The starting design is an 89-residue helical minibinder for which the prediction finds no settled position on its target, an AlpA family phage regulatory protein from Chromobacterium violaceum.

Target: MPPHVITLPETGYIRQPLLVGEAKSGKPGILPFSVSTLWRRVRAGTFPAPIKLSDRVTAWKAEDIREWLDSQNRAA

Starting design: NKIKKLFEKYFFVKEKFEKTDNSIEDLEEYLREIERLEKEAESLHDYLAKNGATEEENRMISELFEMLYELRQAVEEKYREKKRELLLQ

The two are predicted to dock like this:
Amino acid sequence: MPPHVITLPETGYIRQPLLVGEAKSGKPGILPFSVSTLWRRVRAGTFPAPIKLSDRVTAWKAEDIREWLDSQNRAA
Amino acid sequence: NKIKKLFEKYFFVKEKFEKTDNSIEDLEEYLREIERLEKEAESLHDYLAKNGATEEENRMISELFEMLYELRQAVEEKYREKKRELLLQ
């Protein structure tokens, strides 16, 4: 199967590289925006806020990302 | 370098926030400084992306965005605490 299908797990925690990709490696993220756009939207409240799993691990709940994606499709 | 300078500015704000008993006015200034740093980091990220950022530069910029978000959350929480204390006087 094509490895390019972006799969968001139903539960669990998603780290930033899965969301926005790794620019120089060419790995795409599941979202259509850059790391700077990601954080700008989090700050503005137009993207789900992350949670802190530890002092050095920030992540998003998969459910929150899915809900956001669903809302973007409906707002077309 | 420019990324290192942004980290230094971040640590300066973080240390002031952590080491002093901050007034509401102090906290408001930190939020303004954080906003300026966020904008500077965004501009630097755009520049590096257009000019071929190294893997290390990309990693550092991503870390900086995370650190600024975390600092903003902490400062905003303290600000809300101070505002509540003022309302209860």
């Amino acid at each position: 199967m094509p490895p390019h299908v972006i799969t968001l797990p139903e539960t669990g925690y998603i780290r930033q590289p899965l969301l926005v990709g790794e620019a120089k490696s060419g790995k795409p993220g599941i979202l259509p925006f850059s790391v700077s756009t990601l954080w700008r939207r989090v700050r503005a409240g137009t993207f789900p806020a992350p949670i802190k799993l530890s002092d050095r691990v920030t992540a998003w709940k998969a459910e929150d990302i899915r809900e956001w994606l669903d809302s973007q499709n409906r707002a077309a | 370098n420019k990324i290192k300078k942004l980290f230094e500015k971040y640590f300066f704000v973080k240390e002031k926030f952590e080491k002093t008993d901050n007034s509401i006015e102090d906290l408001e200034e930190y939020l303004r400084e954080i906003e300026r740093l966020e904008k500077e980091a965004e501009s630097l990220h755009d520049y590096l992306a257009k000019n071929g950022a190294t893997e290390e530069e990309n990693r550092m910029i991503s870390e900086l965005f995370e650190m600024l978000y975390e600092l903003r959350q902490a400062v905003e929480e303290k600000y809300r605490e101070k505002k509540r204390e003022l309302l209860l006087q």

Every structure and binding outcome described here is computed, not measured. Each trial makes substitutions in the template, the best design so far, and is compared with it.

Trial 1, E42R/F65M/E66V, comes out behind in the prediction. Neither design docks reliably, so contacts cannot explain the difference, and the starting design remains the template.

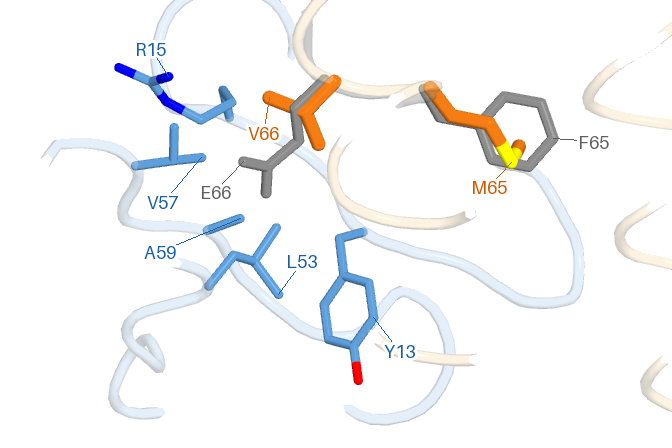
E66V and F65M near target Tyr13, Arg15 and Val57, with the old binder laid onto the new pose, old side chains gray, new ones orange and target residues blue. Only one of the repeated predictions is pictured each time, with dashes for its possible hydrogen bonds; the discussion ignores those that don't recur across predictions.

Trial 2, E42S/S62I/E70R, is expected to be a weaker binder. Again there is no dependable interface to interpret, and the substitutions are dropped.

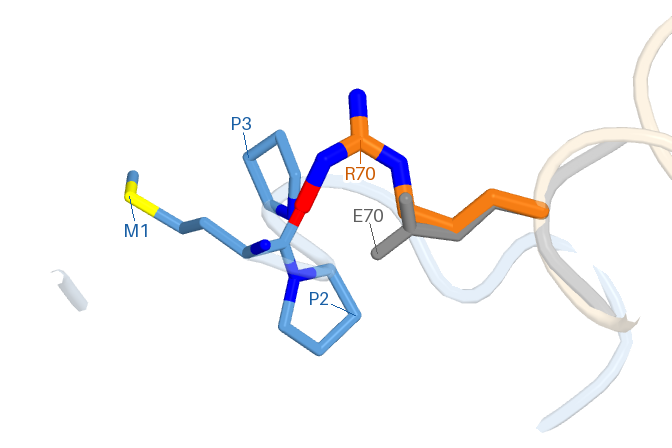
E70R near target Met1, Pro2 and Pro3, with the old binder laid onto the new pose.

Trial 3, E70I, comes out ahead in the prediction and becomes the template. The binder now has a defined position, with Ile70, on its third helix, resting against the target's Lys52, Asp55, Arg56, Val57 and Thr58. A branched hydrocarbon can cover the nonpolar parts of this strand and loop region, whereas glutamate would probably be costly to bury, especially near target Asp55.

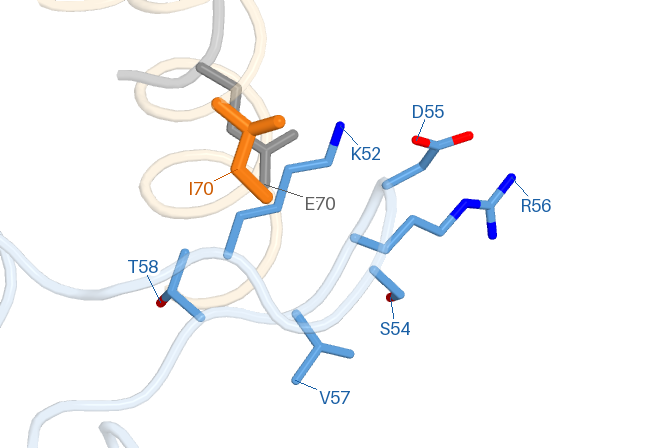
E70I with target residues Lys52 and Ser54 through Thr58.

Trial 4, E42K/N58S/E63I, is expected to be a much weaker binder and is discarded. In the template, the binder's Glu42, on helix 2, forms salt bridges with target Arg40 and Arg43, while its Asn58 lies against target Ala23 and its Glu63 grazes target Arg56. The variant no longer docks reliably. Lysine facing two arginines is a plausible cause, though it is not tested alone.

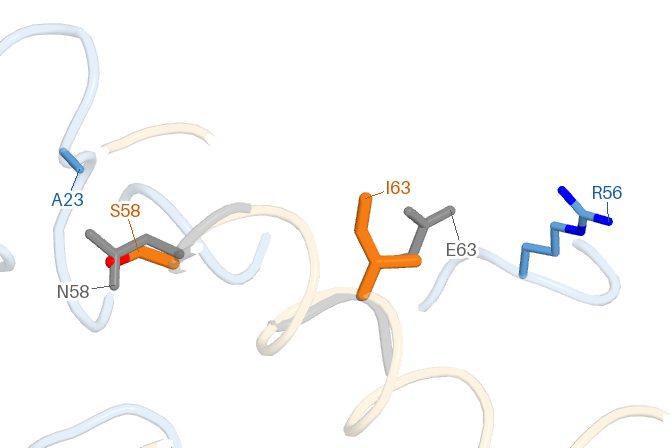
E63I and N58S near target Arg56 and Ala23, with the variant laid onto the template's pose.

Trial 5, E55A/R59D, comes out far ahead in the prediction, and both substitutions enter the template. On helix 3, Ala55 keeps the contact glutamate made with target Ala23 and Lys24. Arg59 had no consistent partner, but Asp59 nestles against those same two residues and hydrogen-bonds to their backbone. A short carboxylate is well suited to accepting bonds from backbone amides, which may explain the gain, although alanine could also contribute.

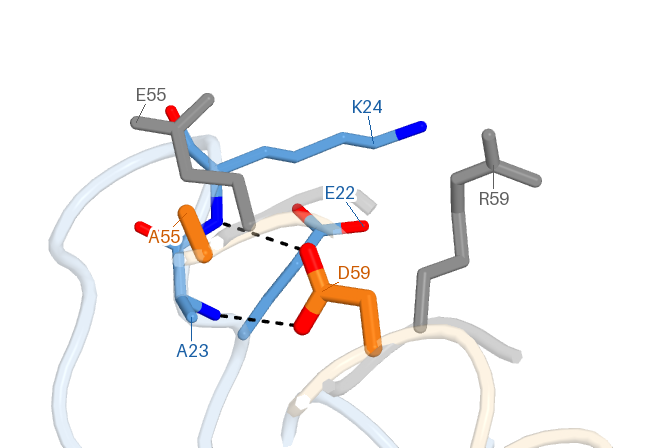
R59D and E55A beside target Glu22, Ala23 and Lys24.

Trial 6, E18D/E63D/E76I, is expected to be a stronger binder and is carried forward. Binder residue 18, on helix 1, stays near the like-charged target Asp55, residue 63 still only brushes target Gln16, and residue 76 has no regular contact before or after. The binder's Arg72 newly rests against target Arg43 despite their shared charge. These contacts do not clearly explain the improvement.

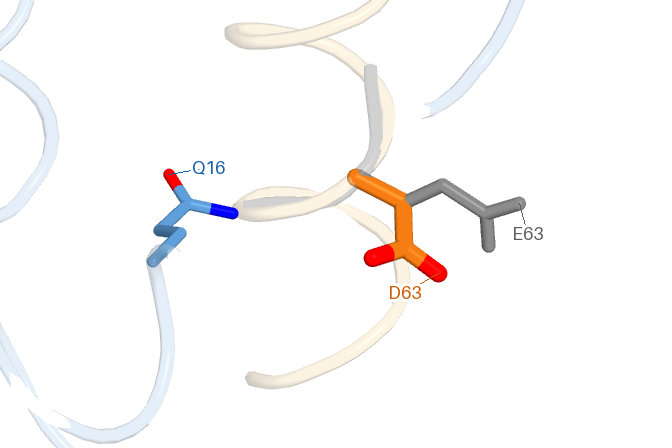
E63D beside target Gln16.

Trial 7, F11Y/S62T/I70D, falls behind in the prediction and is set aside. Tyr11 loses the contact phenylalanine made with target Arg56. Thr62 keeps serine's backbone hydrogen bond with target Gln16 and adds packing against Gln16 and Val35. Asp70 trades isoleucine's broad contact for a hydrogen bond to target Thr58. The binder also loses its Lys14 salt bridge to target Asp55 and its Glu66 hydrogen bonds to Thr58. The new polar bond apparently cannot repay these losses.

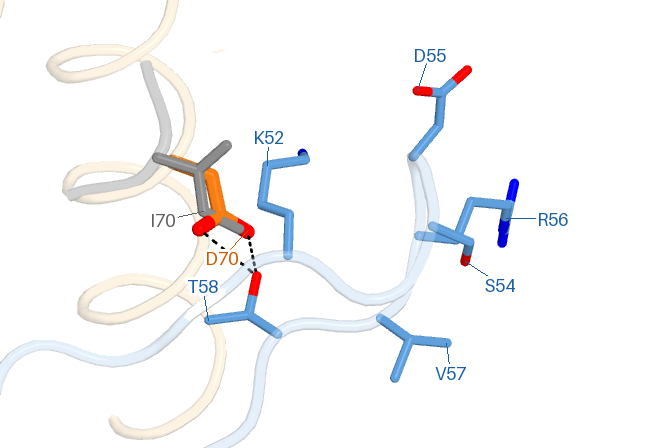
I70D with target residues Lys52 and Ser54 through Thr58.

Trial 8, E66Q/I70V/R72Q, is expected to be a far weaker binder, so the template stands. The binder's Glu66, on helix 3, forms a salt bridge with target Arg15, hydrogen-bonds to Gln16 and Thr58, and lies against Trp39 and Val57. Neutral Gln66 keeps bonds to Thr58 but loses Arg15 and Gln16. The smaller Val70 reaches only target Lys52 and Asp55, and Gln72 scarcely meets target Arg43. All three positions give up contacts, so none can be singled out.

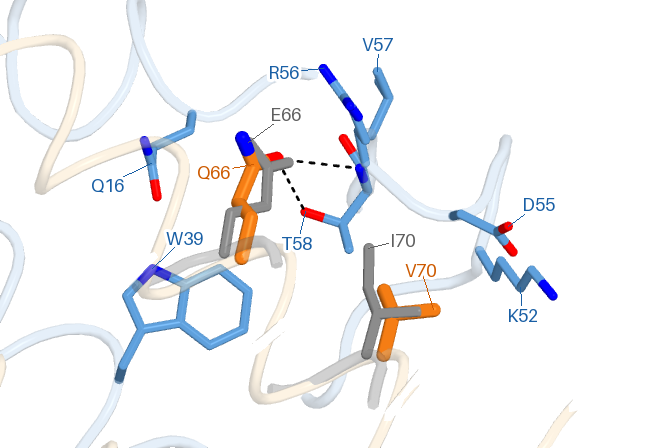
E66Q and I70V among target Gln16, Trp39, Lys52 and Asp55 through Thr58.

Trial 9, E42F/D63E, comes out behind in the prediction and is not kept. Phe42 spreads over target Ser36, Trp39, Arg40 and Arg43 but cannot form glutamate's salt bridges, while residue 63 remains marginal. The binder's His45 gains a hydrogen bond to target Ser36 and its Asp46 pairs with target Arg40, but its Ala55 slips off target Lys24. The arginine pair seems better served by a carboxylate than by a ring.

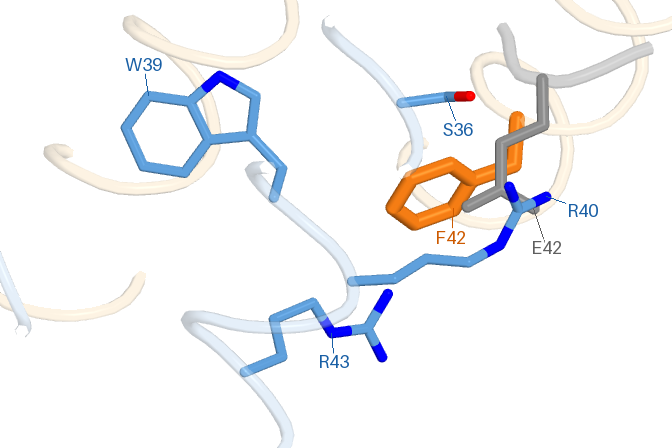
E42F against target Ser36, Trp39, Arg40 and Arg43.

With D59G/F65I, trial 10 is expected to be a much weaker binder and is rejected. Gly59 loses aspartate's packing and its bonds to the backbone of target Ala23 and Lys24, and glycine may also loosen the helix. Phe65 covered target Val35, Ser36 and Trp39, whereas Ile65 meets only Trp39. New contacts from the binder's His45 and Ser62 evidently do not compensate.

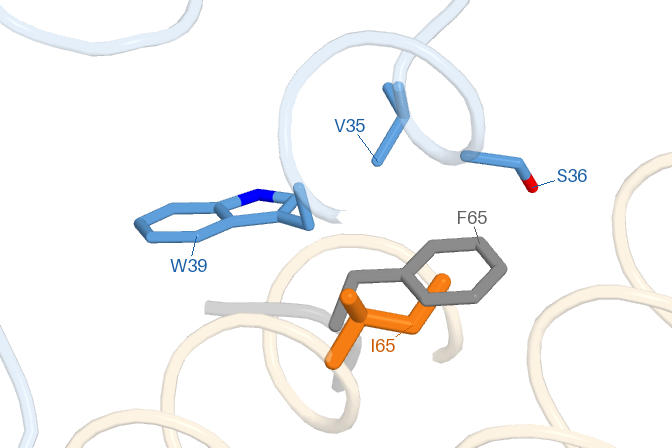
F65I beside target Val35, Ser36 and Trp39.

Trial 11, E66Q/M67F/Y69W, lands far behind in the prediction, leaving the template unchanged. Gln66 again loses target Arg15 and Gln16, though it gains a bond to the backbone of Arg56. Phe67 lies against target Arg56 as methionine did, and Trp69 adds target Thr58 to tyrosine's contacts with Trp39, Val42 and Pro50. The binder's Lys14 salt bridge and Arg72 packing disappear. Both Gln66 variants fare poorly, suggesting that the charge matters, but the larger rings may also disturb the fit.

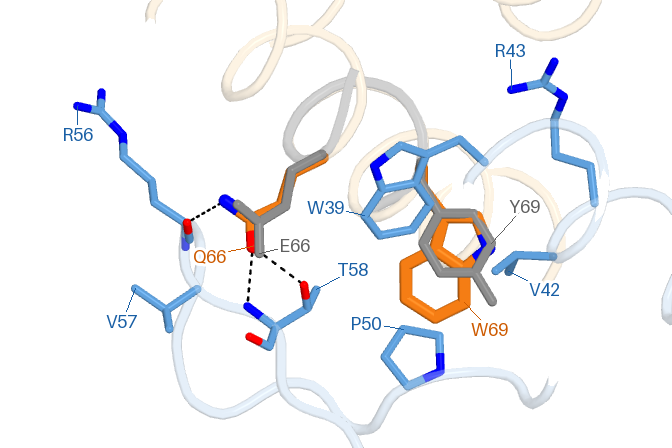
E66Q and Y69W among target Trp39, Val42, Pro50 and Arg56 through Thr58.

Trial 12, K9R/D59R/S62K, is expected to be a far weaker binder and is dropped. Binder residue 9 has no lasting contact in either form. Lys62 keeps the backbone bond with target Gln16 and reaches Val20, Gly21 and Val35. Arg59, however, abandons the target's Glu22 to Lys24 segment, and the binder's Ala55 loses target Ala23. As with glycine, this points to the value of Asp59, despite the negative Glu22 nearby.

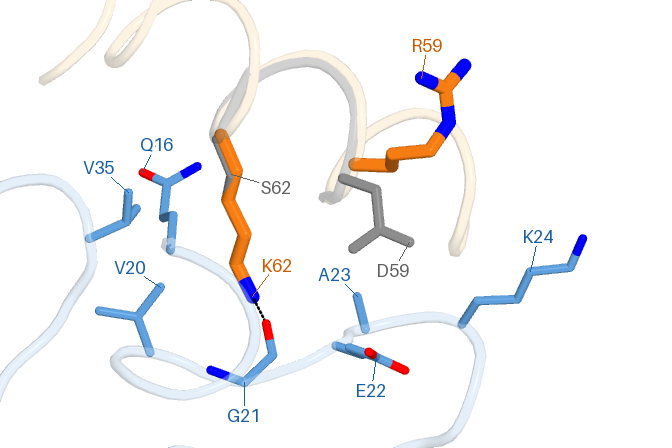
S62K and D59R near target Gln16, Val20 through Lys24, and Val35.

Trial 13, K14A/E42K/H45R, comes out far behind in the prediction and is discarded. It removes the binder's Lys14, which paired with target Asp55, reverses the charge facing target Arg40 and Arg43, and replaces His45, which lay against target Val35. Reliable docking is lost, as in the earlier Lys42 variant, making charge repulsion a likely contributor.

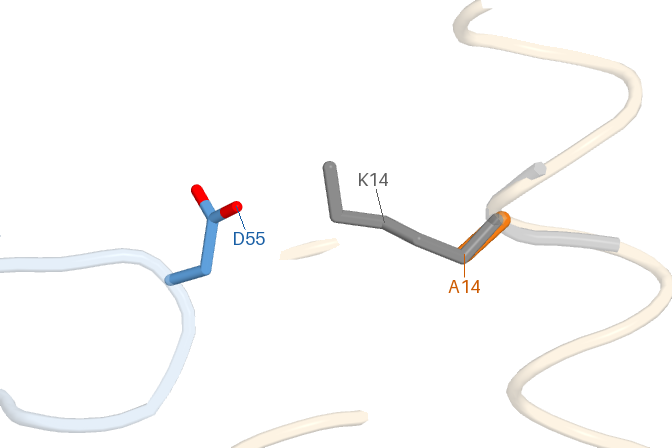
K14A near target Asp55, with the variant laid onto the template's pose.

Trial 14, F65H, is expected to be a weaker binder, so phenylalanine stays. His65 still touches target Val35, Ser36 and Trp39, and both it and the binder's His45 gain hydrogen bonds to Ser36. Because this substitution is made alone, the lesson is clearer: the patch appears to prefer a hydrophobic ring to a polar one, even with extra hydrogen bonds on offer.

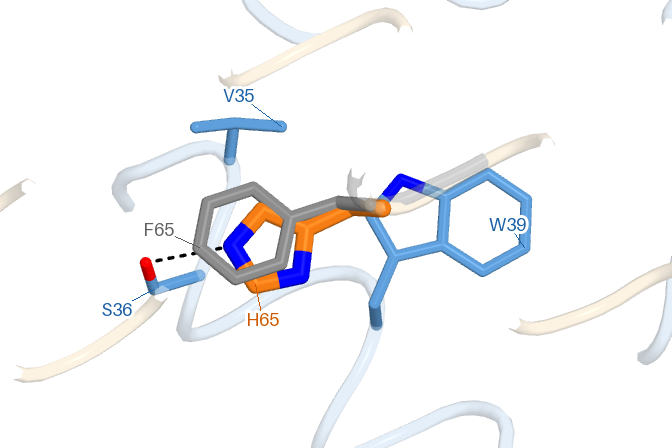
F65H beside target Val35, Ser36 and Trp39.

Trial 15, E38N/A74D/R80E, moves ahead in the prediction and becomes the template. On helix 2, Asn38 stays against target Arg43, exchanging glutamate's salt bridge for a hydrogen bond. Ala74 had no regular partner, but Asp74 forms a salt bridge with target Lys52, although it also approaches target Asp55. Binder residue 80 stays clear of the interface. The new salt bridge may help, as may the easing of the like-charge encounter between binder Arg72 and target Arg43.

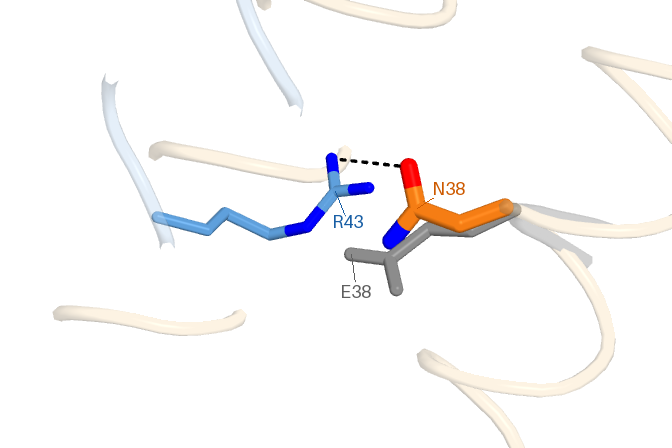
E38N beside target Arg43.

Trial 16, M67R, is expected to be a weaker binder and is not adopted. Met67 rested against target Arg56, whereas Arg67 brings a positive charge close to it without that packing. The binder's Phe11 also loses Arg56, and its Glu66 loses target Gln16 and Val57. Repulsion probably unsettles these neighboring contacts.

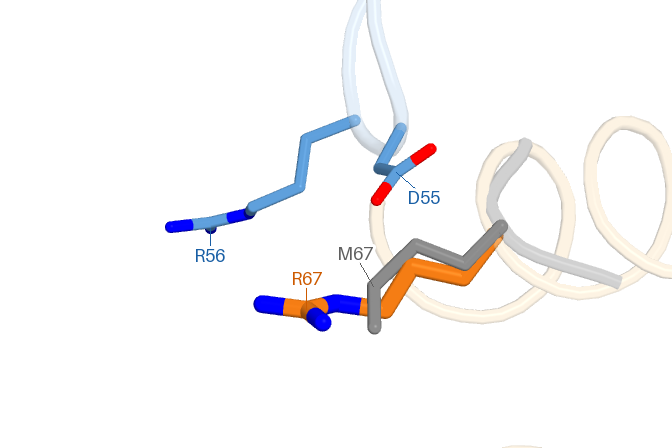
M67R near target Asp55 and Arg56.

The best design overall is that of trial 15, carrying E18D/E38N/E55A/R59D/E63D/I70 in the notation of its new residue at position 70 (E70I), together with A74D/E76I/R80E. It docks with confidence and is expected to be a much stronger binder than the starting design.

Final design: NKIKKLFEKYFFVKEKFDKTDNSIEDLEEYLREIERLNKEAESLHDYLAKNGATAEENDMISDLFEMLYILRQDVIEKYEEKKRELLLQ

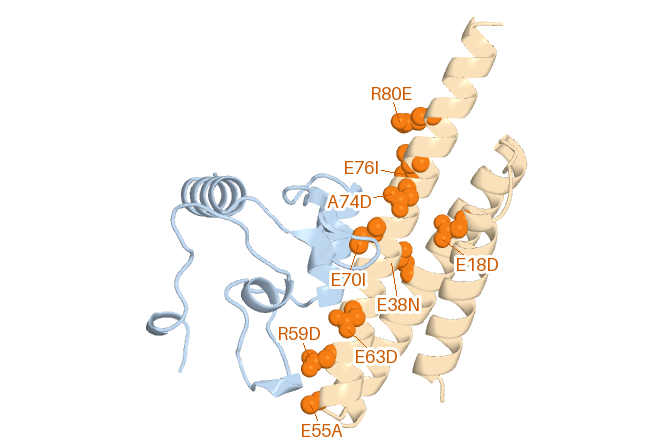
The final complex, with the target pale blue, the binder pale orange and side chains that differ from the start shown as orange spheres.

The predictions favor a binder whose third helix carries most of the interface through hydrophobic side chains interspersed with acidic ones. Ile70 covers the target's strand and loop between Lys52 and Thr58, Phe65 and Tyr69 lie against target Trp39 and its neighbors, and Met67, with Phe11 from helix 1, meets target Arg56. Single substitutions support the choices at 65, 67 and 70.

The evidence for the charged positions comes from combined substitutions. It favors binder Asp59 at the backbone of target Ala23 and Lys24, Glu66 at target Arg15, Gln16 and Thr58, and Glu42 at target Arg40 and Arg43, with support from Lys14 at target Asp55 and Asp74 at target Lys52. The predictions disfavor positive charge at binder positions 42, 59 and 67, a neutral amide at 66, and smaller or more polar replacements at 65 and 70. An added hydrogen bond or wider contact is not expected to help when it displaces these pairings.